Engineer: What surface of the target, glutaredoxin, does this minibinder cover?

Analyst: An exposed strand edge and the loops and helices around it, with a mix of aromatic, aliphatic and charged side chains. Every structure and outcome here is a computed prediction, unverified by experiment.

Engineer: The target sequence is: MIEIYGIPKEAYHCYGCISAMKLLDDLGIPYTLKPVFKQVGVDIIPDRDMIEELAGRLNSKSLRFVYPQIFINNEHIGGYKELRAIYDY

The starting binder is: QERRRRLEEVIRRLRAEFLRIYRRYLRRRGEEGAEEEGERLFQQRYRFNEDEEIYEIMFRFEDPDGNVHIWVYFVDEDGNELQ

Predicted structure:
Amino acid sequence: MIEIYGIPKEAYHCYGCISAMKLLDDLGIPYTLKPVFKQVGVDIIPDRDMIEELAGRLNSKSLRFVYPQIFINNEHIGGYKELRAIYDY
Amino acid sequence: QERRRRLEEVIRRLRAEFLRIYRRYLRRRGEEGAEEEGERLFQQRYRFNEDEEIYEIMFRFEDPDGNVHIWVYFVDEDGNELQ
């Protein structure tokens, strides 16, 4: 089970987020995107609930993160670099 | 008005902190040209959420490795960061 806390393309460009998802898509490996931005009307704003969920999983007191943040079987592995090291030799 | 002035001071302080951390990160990795490119890609946005009466403040920066540094702050009308 792979979970990616990331930035949806509609919000902002995130090379690591896009690349992580492309890597898994190309390998046919399922994952769940947990977007940290949400659509409210015409606006795309930070998703406070999702960001606080991430903070809880990382035992962080702040909501200041680098994206993507990736979990495999509930274990935090880091970002795209760490994912690539596991799957894309 | 005084509330807007306080908000502007908070935003300026948080932006300075964000850029200082980013510059330190780049220096530790030895990527000097990337610091200038990164500052060019720096983005700041804030909006007032009328339903919750809070400011949503965001600073965004993409590093050369493709990681996106986003710091999101939720600040009340008095300038206090919410936990």
């Amino acid at each position: 089970m792979i979970e990616i806390y990331g930035i949806p393309k509609e919000a902002y460009h995130c090379y690591g987020c896009i690349s992580a998802m492309k890597l898994l898509d190309d390998l046919g490996i399922p994952y769940t995107l947990k977007p940290v931005f949400k659509q409210v009307g015409v606006d795309i704003i930070p998703d406070r609930d999702m960001i606080e969920e991430l903070a809880g999983r990382l035992n962080s007191k702040s909501l200041r993160f680098v994206y993507p943040q990736i979990f495999i079987n509930n274990e935090h592995i880091g970002g795209y670099k760490e994912l690539r090291a596991i799957y894309d030799y | 008005q005084e509330r807007r002035r306080r908000l502007e001071e908070v935003i300026r302080r948080l932006r300075a902190e964000f850029l200082r951390i980013y510059r330190r990160y780049l220096r530790r990795r030895g990527e000097e040209g990337a610091e200038e490119e990164g500052e060019r890609l720096f983005q700041q946005r804030y909006r007032f959420n009328e339903d919750e009466e809070i400011y949503e403040i965001m600073f965004r920066f993409e590093d050369p490795d493709g990681n996106v540094h986003i710091w999101v702050y939720f600040v009340d009308e008095d300038g206090n960061e919410l936990q």

How do they meet?

Analyst: The binder's third strand lies along the target's, with backbone hydrogen bonds from binder Val68 and Ile70 to target Tyr67 and Phe65. Each trial builds on the current lead, initially this design, and is compared with it.

Engineer: The first trial is Gln43Ser/Trp71Glu/Val72Asp/Tyr73Trp. Binder Gln43 grazes target Tyr12, Trp71 and Tyr73 lie against target Arg64, and Val72 meets target Pro46 and Ile51. What would you expect this to do to binding?

Analyst: Probably weaken it. No reliable pose emerges, so the new contacts are unknown. Aspartate may be costly on a nonpolar patch, but any of the changes could contribute.

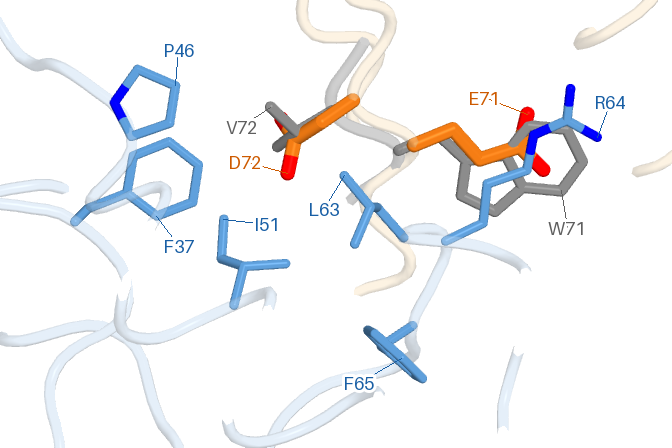
Val72Asp and Trp71Glu near target Pro46, Ile51 and Arg64, with old side chains gray, new ones orange and target residues blue. Here and below, any dashes link polar atoms that lie close in one sampled model; the description keeps to bonds found in a majority of the models.

Engineer: Say we make Met58Thr/Ile70Trp. Binder Met58 touches target Tyr12, and Ile70 touches target Ile7, Phe37 and Tyr67. Gain, loss or no real change?

Analyst: A predicted gain, making this the current lead. Trp70 keeps those partners and the backbone bond, and also reaches target Tyr12 and Ile44. Thr58 meets target Pro46. Target Tyr12 trades a hydrogen bond with binder Arg45 for one with binder Glu62. The larger ring plausibly fills the hydrophobic pocket better, though Thr58 may share the credit.

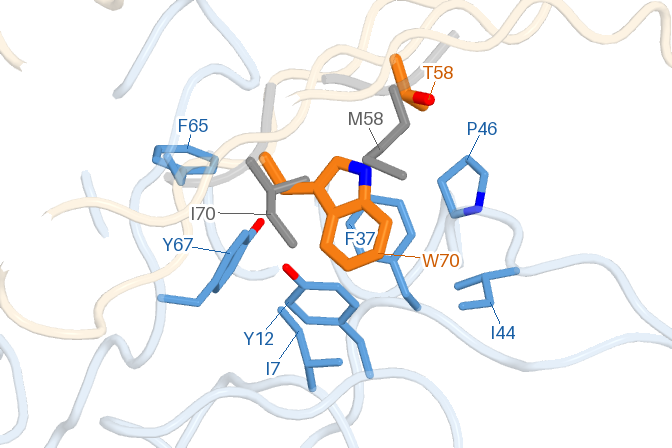
Ile70Trp and Met58Thr with target Ile7, Tyr12, Phe37, Ile44, Pro46 and Tyr67.

Engineer: I'm thinking about Asn67His/Trp71Glu. Binder Asn67 rests on target Val66, and Trp71 on target Arg64. Worth it?

Analyst: Probably not; predicted binding falls sharply, with no dependable pose. Both variants with Glu71 lose, hinting that an opposite charge cannot replace a ring against arginine, but neither isolates it.

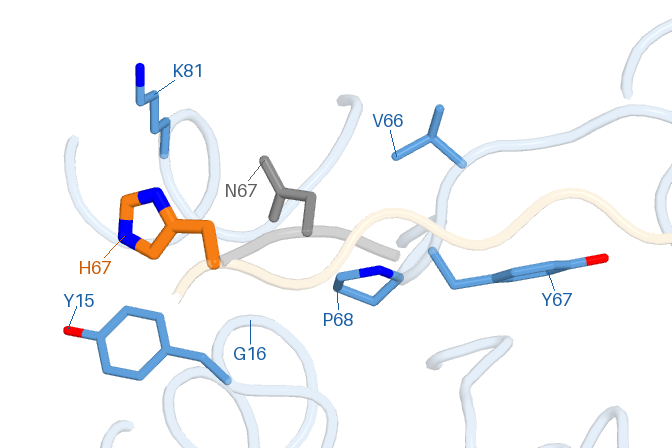
Asn67His near target Tyr15, Val66 and Tyr67.

Engineer: Binder Glu17 forms a salt bridge with target Arg64, which binder Tyr73 also touches. Is Glu17Val/Tyr73Ala worse than the current lead?

Analyst: Yes, it is predicted to be worse, and its placement is uncertain. Removing both a countercharge and a ring probably leaves that arginine poorly supported.

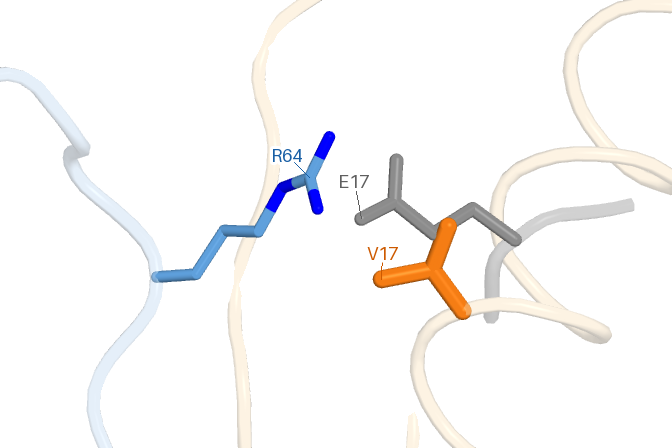
Glu17Val beside target Arg64.

Engineer: Next is Asp65Glu/Val68Glu/Trp70Phe/Phe74Met. Binder Asp65 brushes target Tyr15, Val68 touches target Ile7, Tyr12 and Cys14, Trp70 occupies its pocket, and Phe74 meets target Pro46, Arg48 and Leu63. Is this likely to hurt?

Analyst: Yes, it likely hurts, and the model cannot settle on a pose. A charge at 68 and a smaller ring at 70 could each suit their nonpolar surroundings poorly.

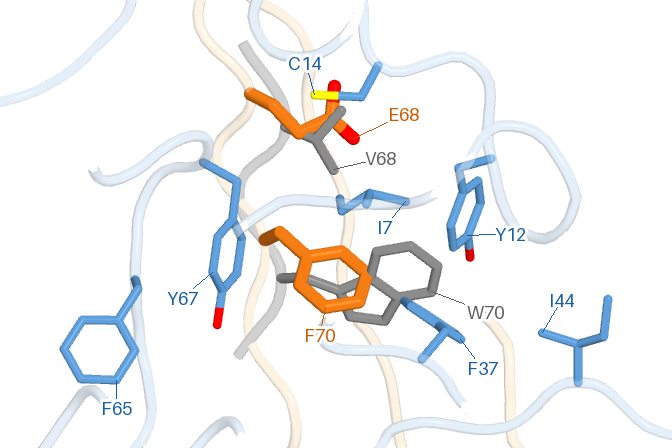
Trp70Phe and Val68Glu among target Ile7, Tyr12, Cys14, Phe37 and Tyr67.

Engineer: Binder Arg60 lies against target Tyr12. Binder Val72 touches target Phe37, Pro46 and Ile51, and bonds to target Leu63 through the backbone. Up, down or flat for Arg60Glu/Val72Met?

Analyst: Far down in the prediction, without a trustworthy pose. Glutamate cannot offer the tyrosine ring a positive charge, and methionine may crowd a site that fits valine. Either could be responsible.

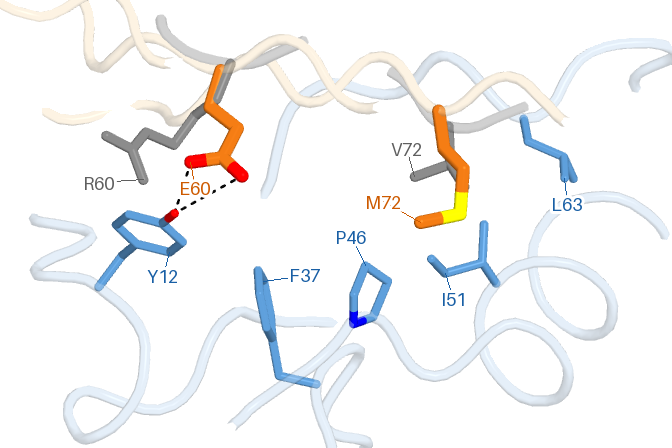
Val72Met and Arg60Glu with target Tyr12, Phe37, Pro46, Ile51 and Leu63.

Engineer: What would you expect from Glu62Phe/Asp65Lys? Binder Glu62 hydrogen-bonds to target Tyr12, while Asp65 only skims target Tyr15.

Analyst: Probably much weaker binding, with no clear placement. Phenylalanine cannot make that hydrogen bond, and lysine may bring a like charge near target Lys81. Both reasons are inferences.

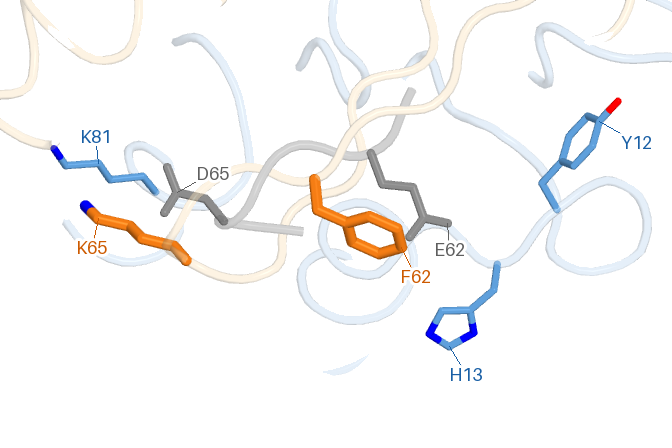
Glu62Phe and Asp65Lys near target Tyr12, His13 and Lys81.

Engineer: Say we make Glu62Asp/Val72Met/Tyr73Arg/Leu82Val. Binder Glu62 bonds to target Tyr12, Val72 sits in the patch around target Pro46, Tyr73 touches target Arg64, and Leu82 grazes target Arg48. Gain or loss?

Analyst: A predicted loss, again with an unresolved pose. Arg73 could repel target Arg64, the shorter Asp62 may miss the tyrosine, and Met72 remains a suspect.

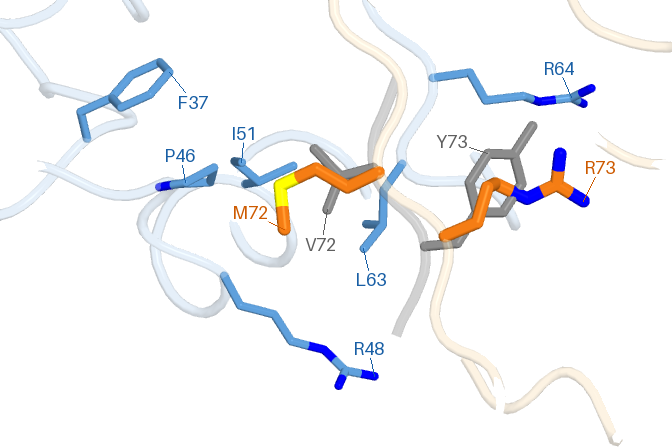
Val72Met and Tyr73Arg near target Phe37, Pro46, Leu63 and Arg64.

Engineer: How about Phe74Tyr alone? The binder's ring touches target Pro46, Arg48 and Leu63. Worth it?

Analyst: Probably, yes. A gain is predicted, and it becomes the current lead. Tyr74 keeps Arg48 and Leu63 but leaves Pro46. Binder Glu52 gains a salt bridge to target Arg48 and binder Arg45 meets target Asp43, while binder Val72 loses target Ile51. The gain belongs to this one change. Perhaps a hydroxyl suits this partly polar rim, though no hydrogen bond from it appears.

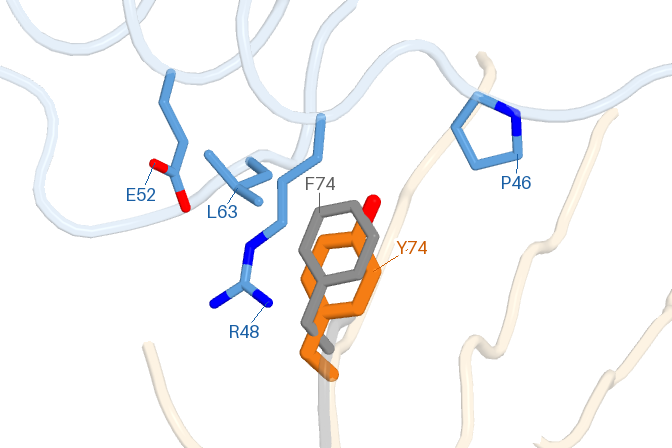
Phe74Tyr with target Pro46, Arg48, Glu52 and Leu63.

Engineer: Binder Gln43 and Tyr46 have no lasting target contact, Arg47 touches target Ile45, and Gln83 hydrogen-bonds to the backbone of target Leu63. Is Gln43Thr/Tyr46Thr/Arg47His/Gln83Asn worse than the current lead?

Analyst: No, it is predicted to be better and takes over as the current lead. Asn83 rests against Leu63 without the hydrogen bond, and the other three hold no persistent contact. The contacts don't explain the gain, although threonine generally suits strands.

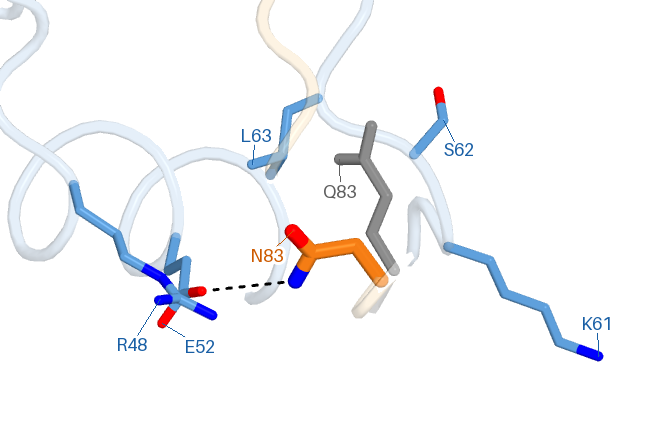
Gln83Asn near target Arg48, Lys61 and Leu63.

Engineer: Binder Ile21 and Tyr25 sit in the first helix, neither regularly touching the target. Is Ile21Tyr/Tyr25Trp likely to hurt?

Analyst: No, it should help predicted binding, and both changes join the current lead. Tyr21 just brushes target Val66, and Trp25 makes no stable contact. The larger rings might brace the binder's own fold, but the interface shows little reason for the gain.

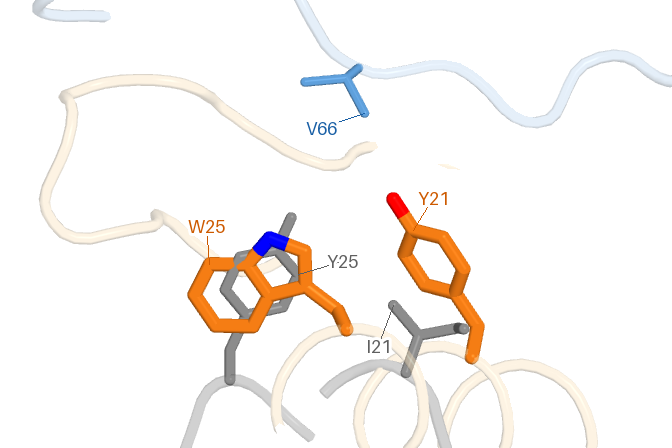
Ile21Tyr and Tyr25Trp with target Val66.

Engineer: Up, down or flat for Arg28Glu/Gly38Arg/Arg60Met? Of these binder residues, only Arg60 engages the target, lying against Tyr12 and hydrogen-bonding to it.

Analyst: Steeply down, as modelled. Met60 still touches Tyr12 but loses the hydrogen bond. Binder Val68 gains target Ile7, but Trp70 loses target Ile44, Val72 loses target Phe37, and Arg45 loses a salt bridge to target Asp43. Nonpolar contact alone may be insufficient at 60, though replacing a loop glycine could also strain the fold.

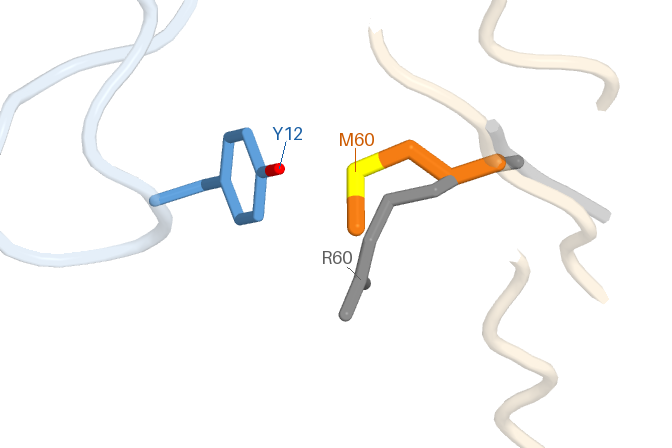
Arg60Met beside target Tyr12.

Engineer: What would you expect from Arg60Lys/Val68Asn/Asn83Glu? Binder Arg60 bonds to target Tyr12, Val68 touches target Tyr12 and Cys14, and Asn83 grazes target Lys61 and Leu63.

Analyst: Probably a large weakening. Lys60 hardly reaches Tyr12, and Asn68 loses it while keeping Cys14 and the strand pairing. The backbone of Glu83 bonds to target Arg48, but binder Glu17 loses its salt bridge and Val72 its backbone bond. Tyr12 may need arginine's flat, hydrogen-bonding end and a nonpolar neighbor, rather than just a positive charge.

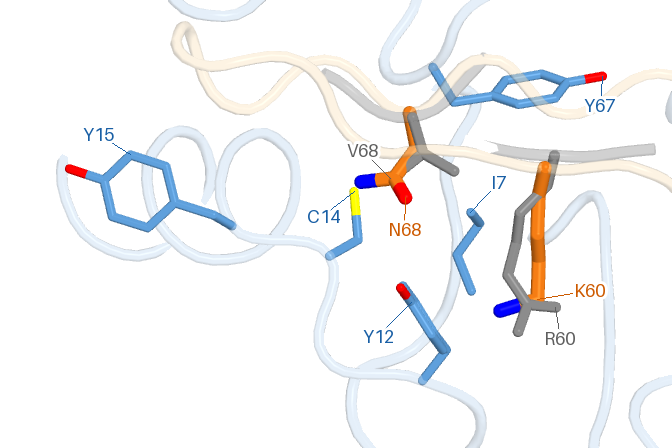
Val68Asn and Arg60Lys near target Tyr12, Cys14 and Tyr67.

Engineer: Say we make Gln44Leu/Glu56Ser/Trp70Val. Binder Gln44 has no regular target partner, Glu56 touches target Pro46, and Trp70 contacts target Ile7, Tyr12, Phe37, Ile44 and Tyr67. Gain or loss?

Analyst: A predicted loss. Leu44 stays out of contact and Ser56 retains Pro46. Val70 keeps the backbone bond and Tyr67 but loses the rest of the pocket. Binder Arg45 trades target Asp43 for target Ala11 and Tyr12. Valine is probably too small to fill the space.

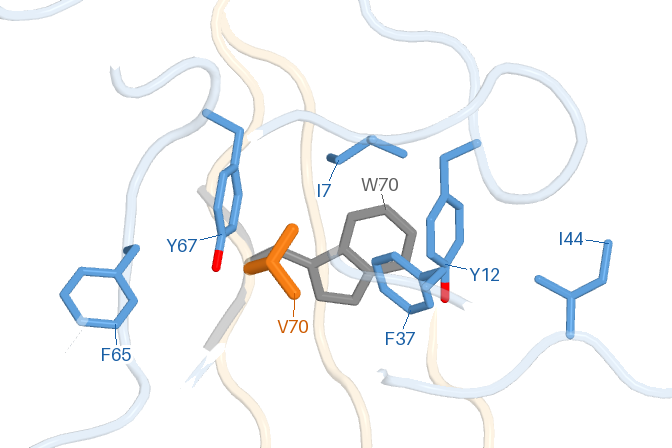
Trp70Val among target Ile7, Tyr12, Phe37, Ile44 and Tyr67.

Engineer: I'm considering Gln1Ser/Glu9Arg/Glu56Ser. Binder Gln1 and Glu9 make no lasting target contact, and Glu56 rests on target Pro46. Worth it?

Analyst: Probably, yes. Predicted binding rises, making this the current lead. Ser56 keeps Pro46, the others remain out of contact, and binder Arg45 loses its salt bridge to target Asp43. That leaves the gain unexplained. Ser56 is evidently tolerated, which points more toward Val70 in the previous trial.

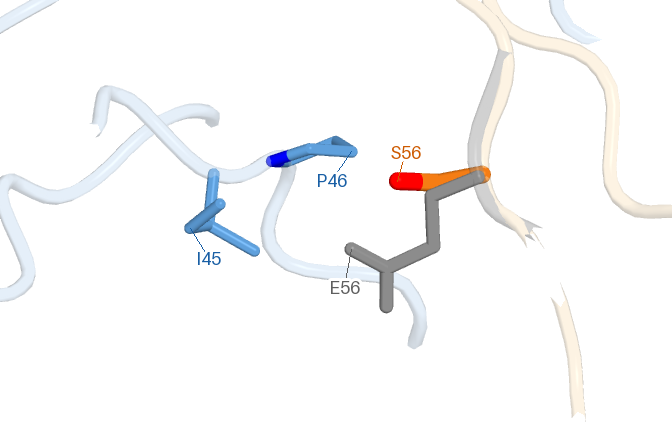
Glu56Ser near target Ile45 and Pro46.

Engineer: Binder Ala16 and Glu32 have no consistent target contact, while Trp70 spans the pocket from target Ile7 to Tyr67. Is Ala16Pro/Glu32Asp/Trp70Val worse than the current lead?

Analyst: Yes, far worse in the prediction. Val70 again keeps only Tyr67 and the backbone bond. Binder Arg45 picks up target Ala11 and Tyr12, but Glu17 loses its salt bridge and Arg60 its hydrogen bond. Pro16 stays off the target, yet it may distort the helix beside Glu17 and compound the underfilled pocket.

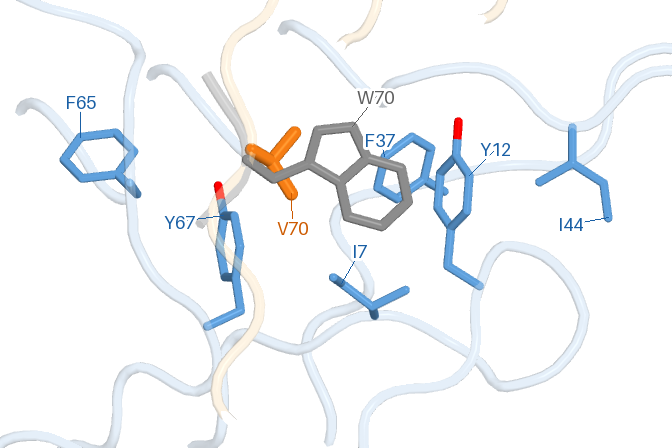
Trp70Val with target Ile7, Tyr12, Phe37, Phe65 and Tyr67.

Engineer: Which design is best overall?

Analyst: The one completed by Gln1Ser/Glu9Arg/Glu56Ser, which also carries Met58Thr/Ile70Trp, Phe74Tyr, Gln43Thr/Tyr46Thr/Arg47His/Gln83Asn and Ile21Tyr/Tyr25Trp. Its predicted binding is far better than the starting design's, and its interface is modelled with confidence.

Its sequence is: SERRRRLERVIRRLRAEFLRYYRRWLRRRGEEGAEEEGERLFTQRTHFNEDEEIYSITFRFEDPDGNVHWWVYYVDEDGNELN

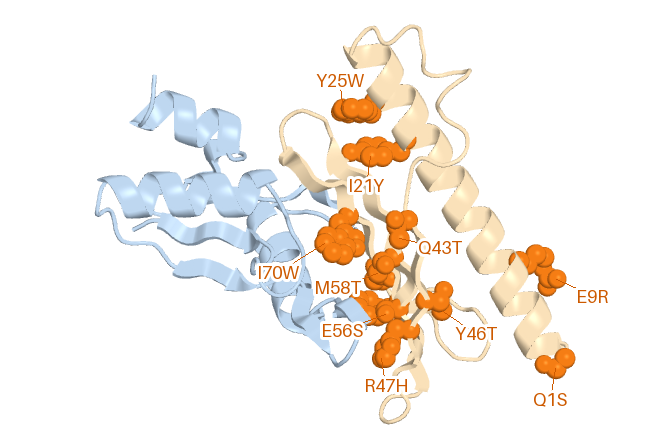
The final complex, with the target pale blue, the binder pale orange and side chains that differ from the start as orange spheres.

Engineer: What does this target want from a binder?

Analyst: The predictions favor a strand paired with the target's backbone through binder positions 68, 70 and 72. They favor tryptophan at 70 for the pocket of target Ile7, Tyr12, Phe37, Ile44 and Tyr67, flanked by small nonpolar valines at 68 and 72. Target Tyr12 is best served by hydrogen bonds from binder Arg60 and Glu62. Target Arg64 suits an acid at binder 17 and aromatic rings at 71 and 73, while tyrosine at 74 suits target Arg48 and Leu63.

They disfavor shrinking position 70, putting polar side chains at 68 or 72, lengthening 72, replacing Arg60, stripping the partners of target Tyr12 or Arg64, and placing proline within the helix. Only Phe74Tyr appears alone, so the other preferences are inferred from combined changes.